The target is the EIIA 1 component of a phosphoenolpyruvate-dependent sugar phosphotransferase system from Pseudidiomarina planktonica. The site is a largely hydrophobic patch formed by a short helix, several loops and the strands beside them.

Target sequence: MPDHDICIAAPAHGRKQPLVHHPDSVVQQQVLGSGLSLQVHGNELVAPASGLLKYVSPAGHYWHFLLPHASPASCGSKKFENCVLLFADPAFSTHLPGITKQPKLGQKIRAGTLLARLHLPVLQANLGHTALAIVFPDRSANEIDWQPGSARCNEQPFIKISLSAQQ

Starting 66-residue minibinder: MSIEKMSPSQLAKIIKKLFVFNPEIAYFIAKILVYAKEHGDEKALKEVKKLLKKYYFEVIIELEEE

Co-folded model of the target and the binder:
């Protein structure tokens, strides 16, 4: 039983792709961290794990979660893992149509909580894509495990983060 | 190591640390870095380094020091 791993659920229904296939060049070049791209086919965005919602952009295109580590004595890792879901630049305008945030989200979020509804044709028209980046700023690519293929919304397993032995 | 000597990949590591604390500024700097790499734009690369020096305190404390 790997007691240092973090497992997250699929935040949306879609097809998994490497980040290098993401249309945003900042995401594509992994400047913000490792993870994967999800080509979204469904109309719901849900919390990928239980944790704290640290920040959400006004338009709902950028979501920053703090996911607690399972062990307080984890090997040099912080008590929380940073996890970011993003469609676009976090500074993007509140006028990005295609995402309708749920109104009463608290700071504590449970896995599978509905975050937003997605209007994919509108999102496609305004962004030129419907790819969601799932990014872990503190992780290298070899610490991110995922299997190719499609994922249903809230499906597990989706991504597993394995802590490296060094600390 | 001084920011002036850093490669684009080393600068990206600093941007990832800043991203945790200030995602809007980090993403802005990241866009300039990507532009500089794609166009070989030395002025844009210098701008990245200037911006990262401005946020030095937030970033350097979180990175290893020599």

All structures and binding outcomes here come from computational prediction, not measurement.

The binder lays two helices across the site. On the first, I15, K16 and F19 cover the target's V31–G33 loop, with F19 and V20 reaching toward the strands. On the second, P23, E24 and Y27 gather around target P90, while A30, K31, V34 and E38 follow the target's short helix at V26 and Q29. Mutations always refer to the binder, and each variant is compared with the parent sequence, meaning the best design up to that point.

In the P23I/E24I variant, predicted binding is far weaker than in the parent sequence. Binder P23 normally rests against target Y62 and P90, and E24 against P90 and A91. With both replaced, no reliable binding arrangement emerges. Branched isoleucines may fit poorly at the start of the second helix, though neither mutation can be blamed individually.

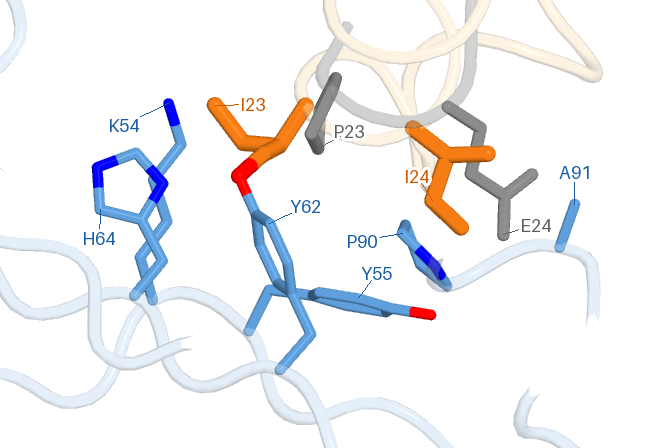
P23I/E24I near target Y55, Y62, P90 and A91, with old side chains in gray, new ones in orange and target residues in blue. Throughout, dashed lines are the polar contacts of just the one model drawn; the discussion ignores those that don't recur across predictions.

A30D/E38K makes the binder far less potent in the prediction, and its placement becomes uncertain. Binder A30 sits against target V26 and V31, where aspartate would put a charge among hydrocarbon groups. That is a plausible cause, but E38K also changes the residue that hydrogen-bonds to target Q29.

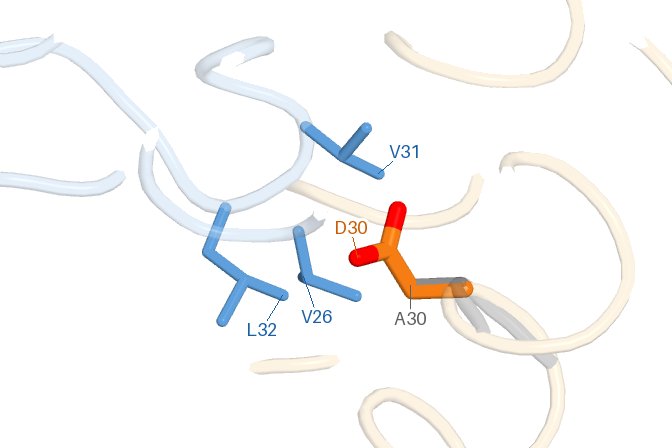
A30D, with the variant overlaid on the earlier design's pose, near target V26, V31 and L32.

Given F19Y/K31V, modelled binding drops, and there is no dependable pose to inspect. Binder F19 lies among target L32, Y62, V84 and P137, a mostly nonpolar setting that may not accommodate an added hydroxyl. Valine at binder position 31 also cannot keep lysine's salt bridge to target D89, so the two effects are entangled.

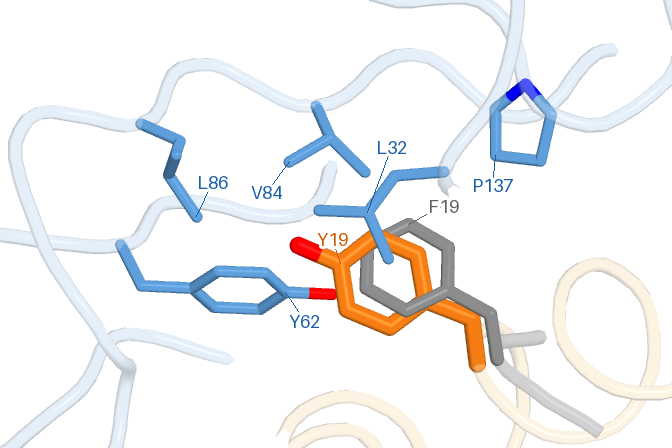
F19Y alongside target L32, Y62, V84, L86 and P137.

With I15E, the predicted interaction is weaker than the parent's. The original isoleucine leans on target V31, and the variant no longer docks convincingly. Trading a hydrophobic partner for a carboxylate probably makes that valine costly to cover.

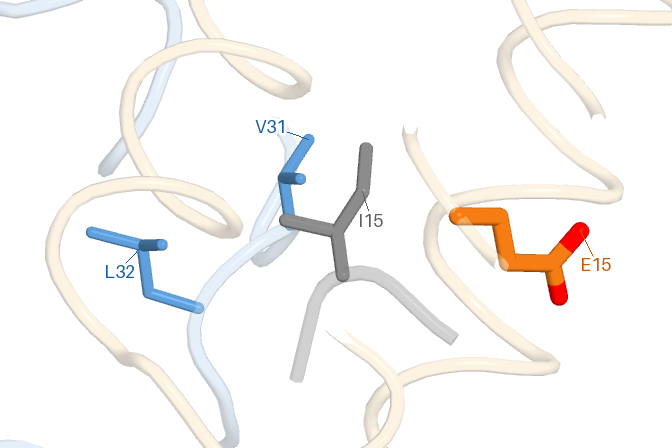
I15E, superimposed on the earlier design's pose, beside target V31 and L32.

A30Y leaves the binder with much lower computed potency and no well-defined position on the target. This mutation comes alone, so the loss belongs to position 30. The likely explanation is that the gap beside target V26 and V31 takes a methyl group but not a phenol ring.

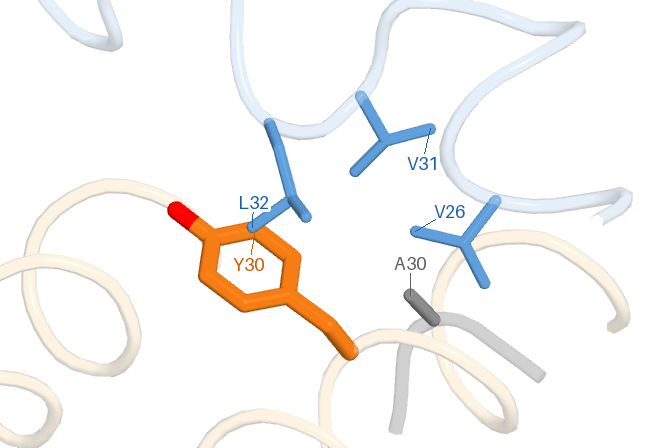
A30Y next to target V26, V31 and L32.

Predicted binding rises sharply with F19L/E38N. Binder L19 keeps the contact with target L32 but gives up phenylalanine's reach to V84 and P137, while N38 hydrogen-bonds to target Q29 as glutamate did. The neighbors adjust too: binder K16 trades target G33 for P137, P23 picks up Y55, and V20 gains H64 while losing N82 and its backbone hydrogen bond to K54.

The smaller side chain at 19 may let the helices seat better, although this pair alone cannot apportion the credit. Both mutations are carried forward into the new parent sequence.

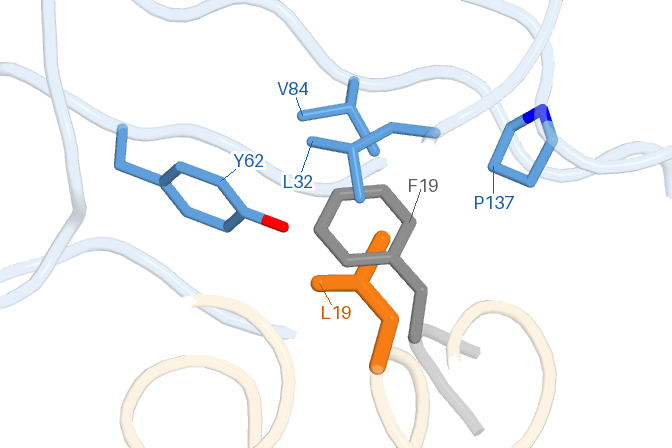
F19L among target L32, Y62, V84 and P137.

The K16R variant is predicted to bind more strongly than its parent. Lysine only lay against target V31, L32 and P137. Arginine hydrogen-bonds to the backbone of target Q30 and V31 while its side chain touches L32, G33 and P137. Its guanidinium group can donate to several backbone carbonyls at once, which probably explains the gain. K16R joins F19L/E38N in the parent sequence.

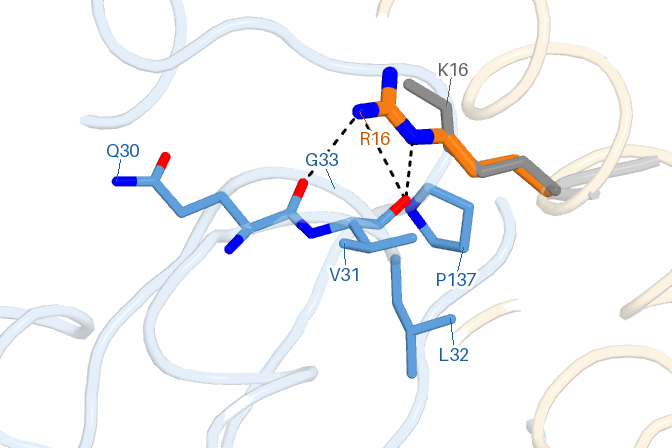
K16R with target Q30, V31, L32, G33 and P137.

E24K/A30H lowers the binder's expected potency. Binder K24 keeps glutamate's contacts with target P90 and A91. H30 gains a hydrogen bond to the backbone of target V31 and touches L32, but loses alanine's contact with V26. Crowding at position 30 would agree with the tyrosine result, though the charge reversal at 24 could also contribute.

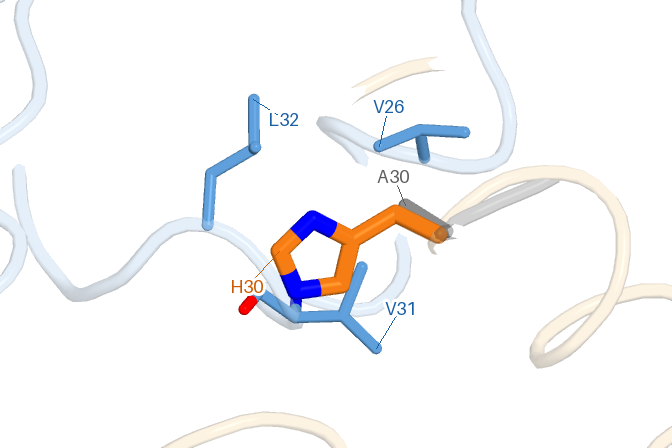
A30H beside target V26, V31 and L32.

Given Q10D/V20L, computed binding stays about level. Binder position 10 has no persistent target contact as either residue. V20 rests on target K54, whereas L20 makes a backbone hydrogen bond to it and reaches H64 and N82. Binder R16 also adds packing against target V31. None of this yields a clear advantage, so the parent stays.

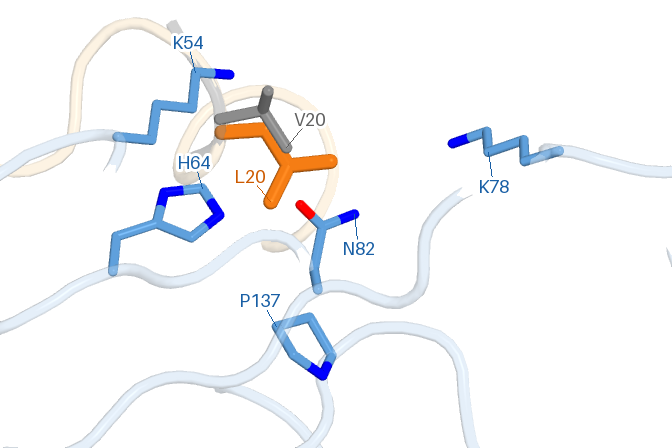
V20L near target K54, H64, K78, N82 and P137.

In the P23V/Y27W variant, the modelled association is weaker. Binder V23 keeps proline's contacts with target Y55 and Y62 and adds P90. W27 covers the same surface as tyrosine and extends to target Y62, but the hydrogen bond to target D24 disappears. Binder E24 also comes away from target P90 and A91, and binder A30 from target V31. The bulkier ring may be lifting the helix, although losing the proline could matter too.

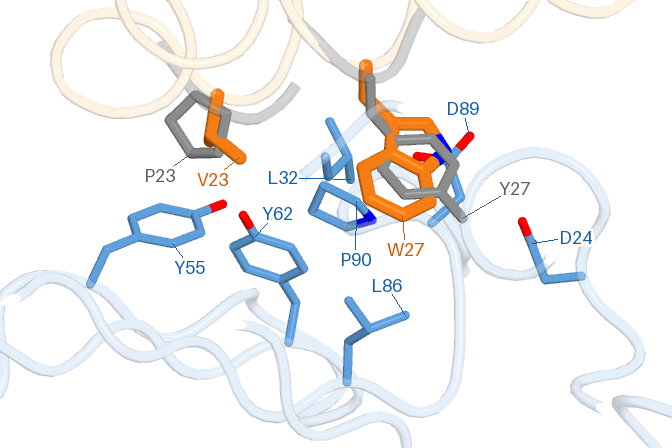
Y27W and P23V with target D24, L32, Y55, Y62, L86, D89 and P90.

V20L alone makes the binder neither more nor less potent, as far as the prediction can tell. Leucine again extends to target H64 and N82, with a backbone hydrogen bond to K54. This part of the site seems to have room for either aliphatic residue without rewarding the larger one.

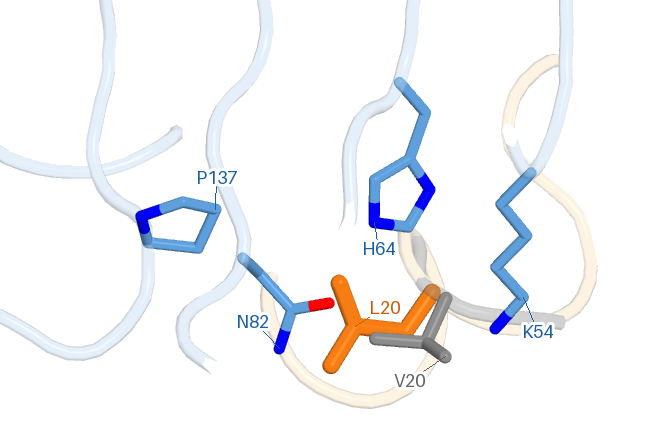
V20L beside target K54, H64, N82 and P137.

With Y27E, predicted binding falls steeply. Binder Y27 packs against target V26, L32, L86, D89 and P90 and hydrogen-bonds to target D24. Glutamate only grazes target Y62 and L86, and the binder shifts on the site. The mutation removes a broad ring and brings negative charge toward two target aspartates, both of which probably hurt.

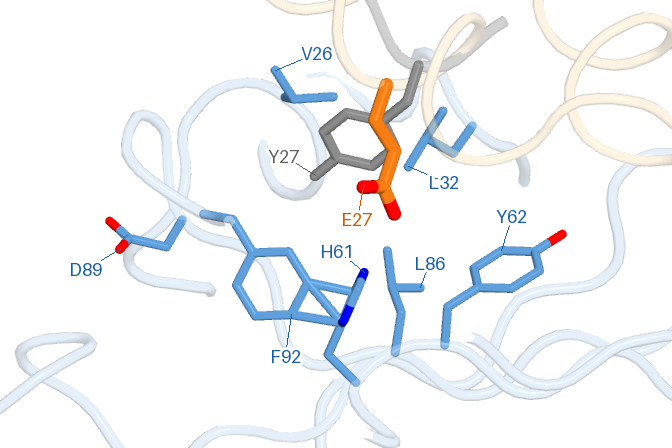
Y27E with target V26, L32, H61, Y62, L86, D89 and F92.

The D41S variant has about the same computed affinity as the parent. Position 41 is in a binder loop, and neither aspartate nor serine engages the target consistently, so there is little at the interface to change.

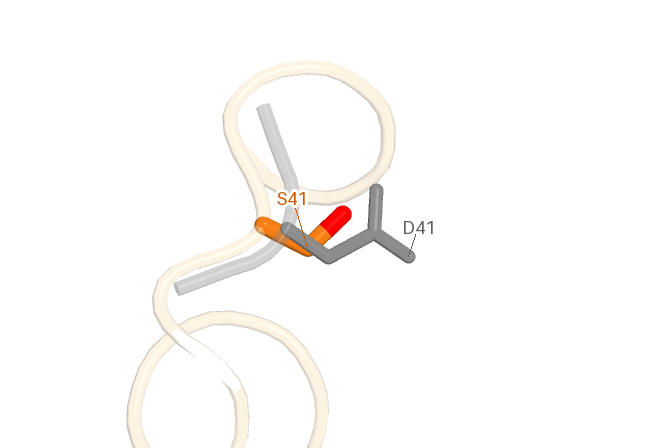
D41S, with no target residue close enough to be drawn.

V20L/K31Q leaves predicted potency essentially unchanged. Binder L20 makes its now familiar contacts with target K54, H64 and N82. Q31 still lies against target V26 but cannot form lysine's salt bridge to target D89. Since V20L is neutral alone, the bridge appears to contribute little.

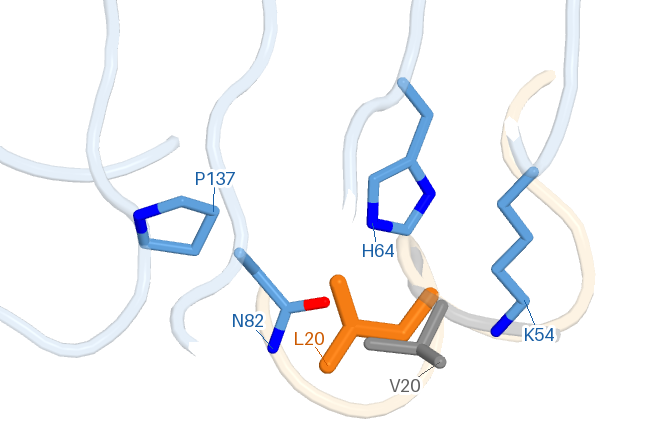
V20L with target K54, H64, N82 and P137.

Given Y27H/N38Q, expected binding drops. Binder H27 retains target V26, D89 and P90 but no longer reaches L32 or L86, and the hydrogen bond to target D24 is gone. Binder Q38 only brushes target Q29, where asparagine made a hydrogen bond. Either loss could account for the decline.

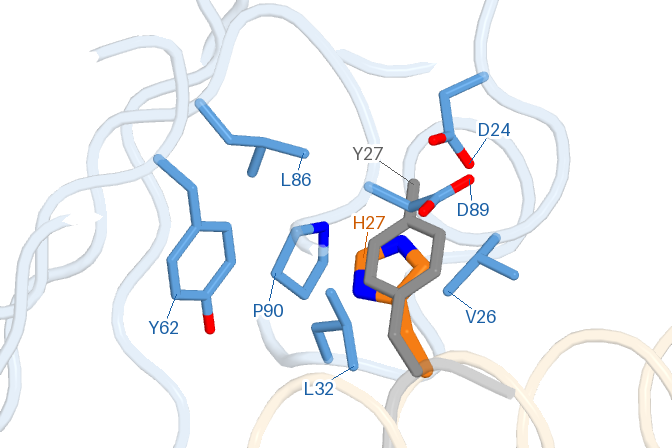
Y27H amid target D24, V26, L32, Y62, L86, D89 and P90.

In the L19F variant, predicted binding is weaker than in the parent sequence. Leucine here touches target L32 and Y62. Restoring phenylalanine adds V84 and P137, and binder V20 regains N82, P137 and its backbone hydrogen bond to K54. The contacts therefore don't explain the result, though the rigid ring may fit with some strain. This reversal does show that leucine is favored in its own right, while the separate contribution of E38N remains unknown.

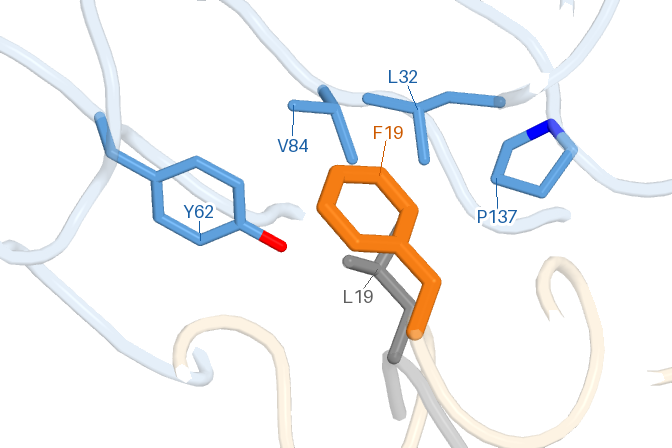
L19F among target L32, Y62, V84 and P137.

Q10D/E65N has no appreciable effect on modelled potency. Binder position 10 and position 65, near the C-terminus, make no lasting contact with the target before or after, which fits their tolerance of these polar swaps.

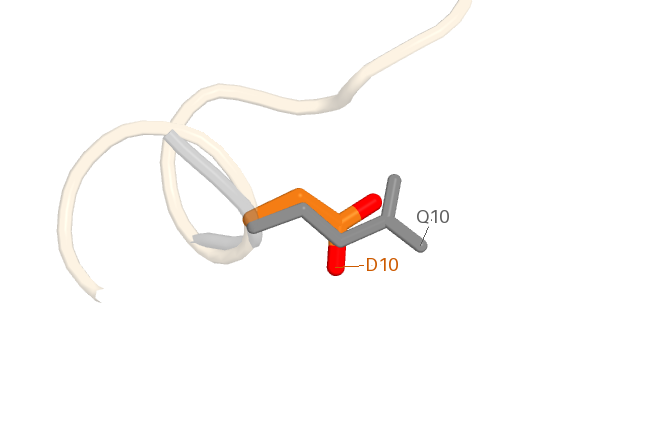
Q10D, with no target residue near enough to appear.

With K31Q alone, computed binding holds roughly steady. Glutamine keeps the contact with target V26 and gives up the salt bridge to target D89, while binder R16 gains packing on target V31. This supports the idea that the bridge is dispensable, perhaps because water competes well for both charges.

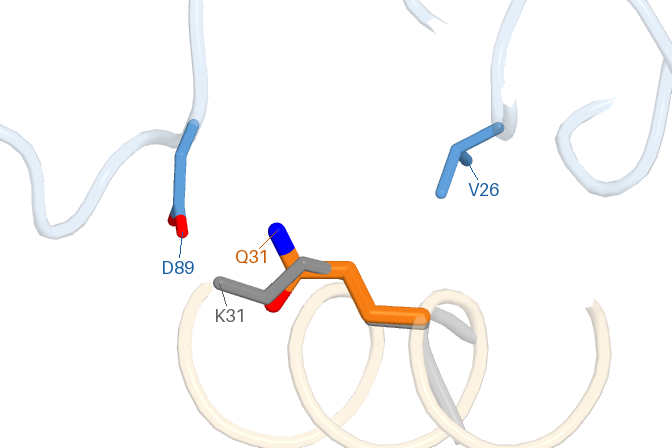
K31Q beside target V26 and D89.

The best design overall is the starting sequence with K16R/F19L/E38N. It has a confidently modelled interface and is predicted to bind far better than the start.

Final sequence: MSIEKMSPSQLAKIIRKLLVFNPEIAYFIAKILVYAKNHGDEKALKEVKKLLKKYYFEVIIELEEE

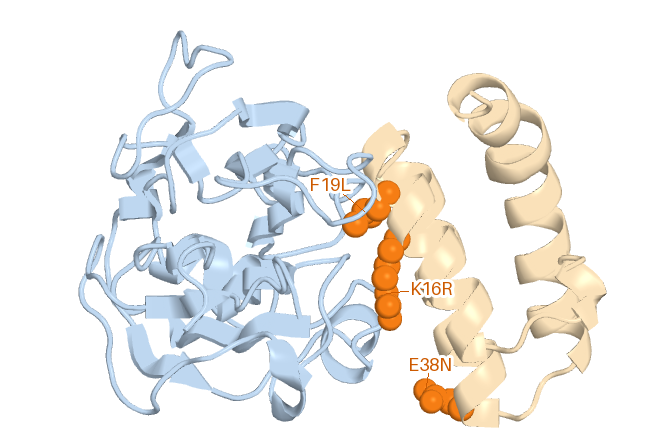
The whole final complex, with the target in pale blue, the binder in pale orange and the side chains that differ from the start as orange spheres.

For this target, the predictions favor a closely fitted hydrophobic center with well-placed hydrogen bonds around it. On the binder's first helix, that means arginine at 16 to engage the backbone of target Q30 and V31, leucine in preference to an aromatic at 19 over target L32, and a hydrophobic residue such as isoleucine at 15. Position 20 accepts valine or leucine.

On the second helix, they favor tyrosine at 27, whose ring covers target L32, L86 and P90 while it hydrogen-bonds to target D24, and a small alanine at 30 against target V26 and V31. Binder P23, E24 and N38 are sensible to keep, N38 for its hydrogen bond to target Q29, although none was changed in isolation. Position 31 accepts glutamine as well as lysine, and positions 10, 41 and 65 tolerate the polar changes tried.

The changes to avoid are bulk at 30 and acidic side chains at 15 or 27, and probably at 30 too. Extra contacts alone are a poor guide, since they bring no predicted gain at 20 and accompany a predicted loss at 19.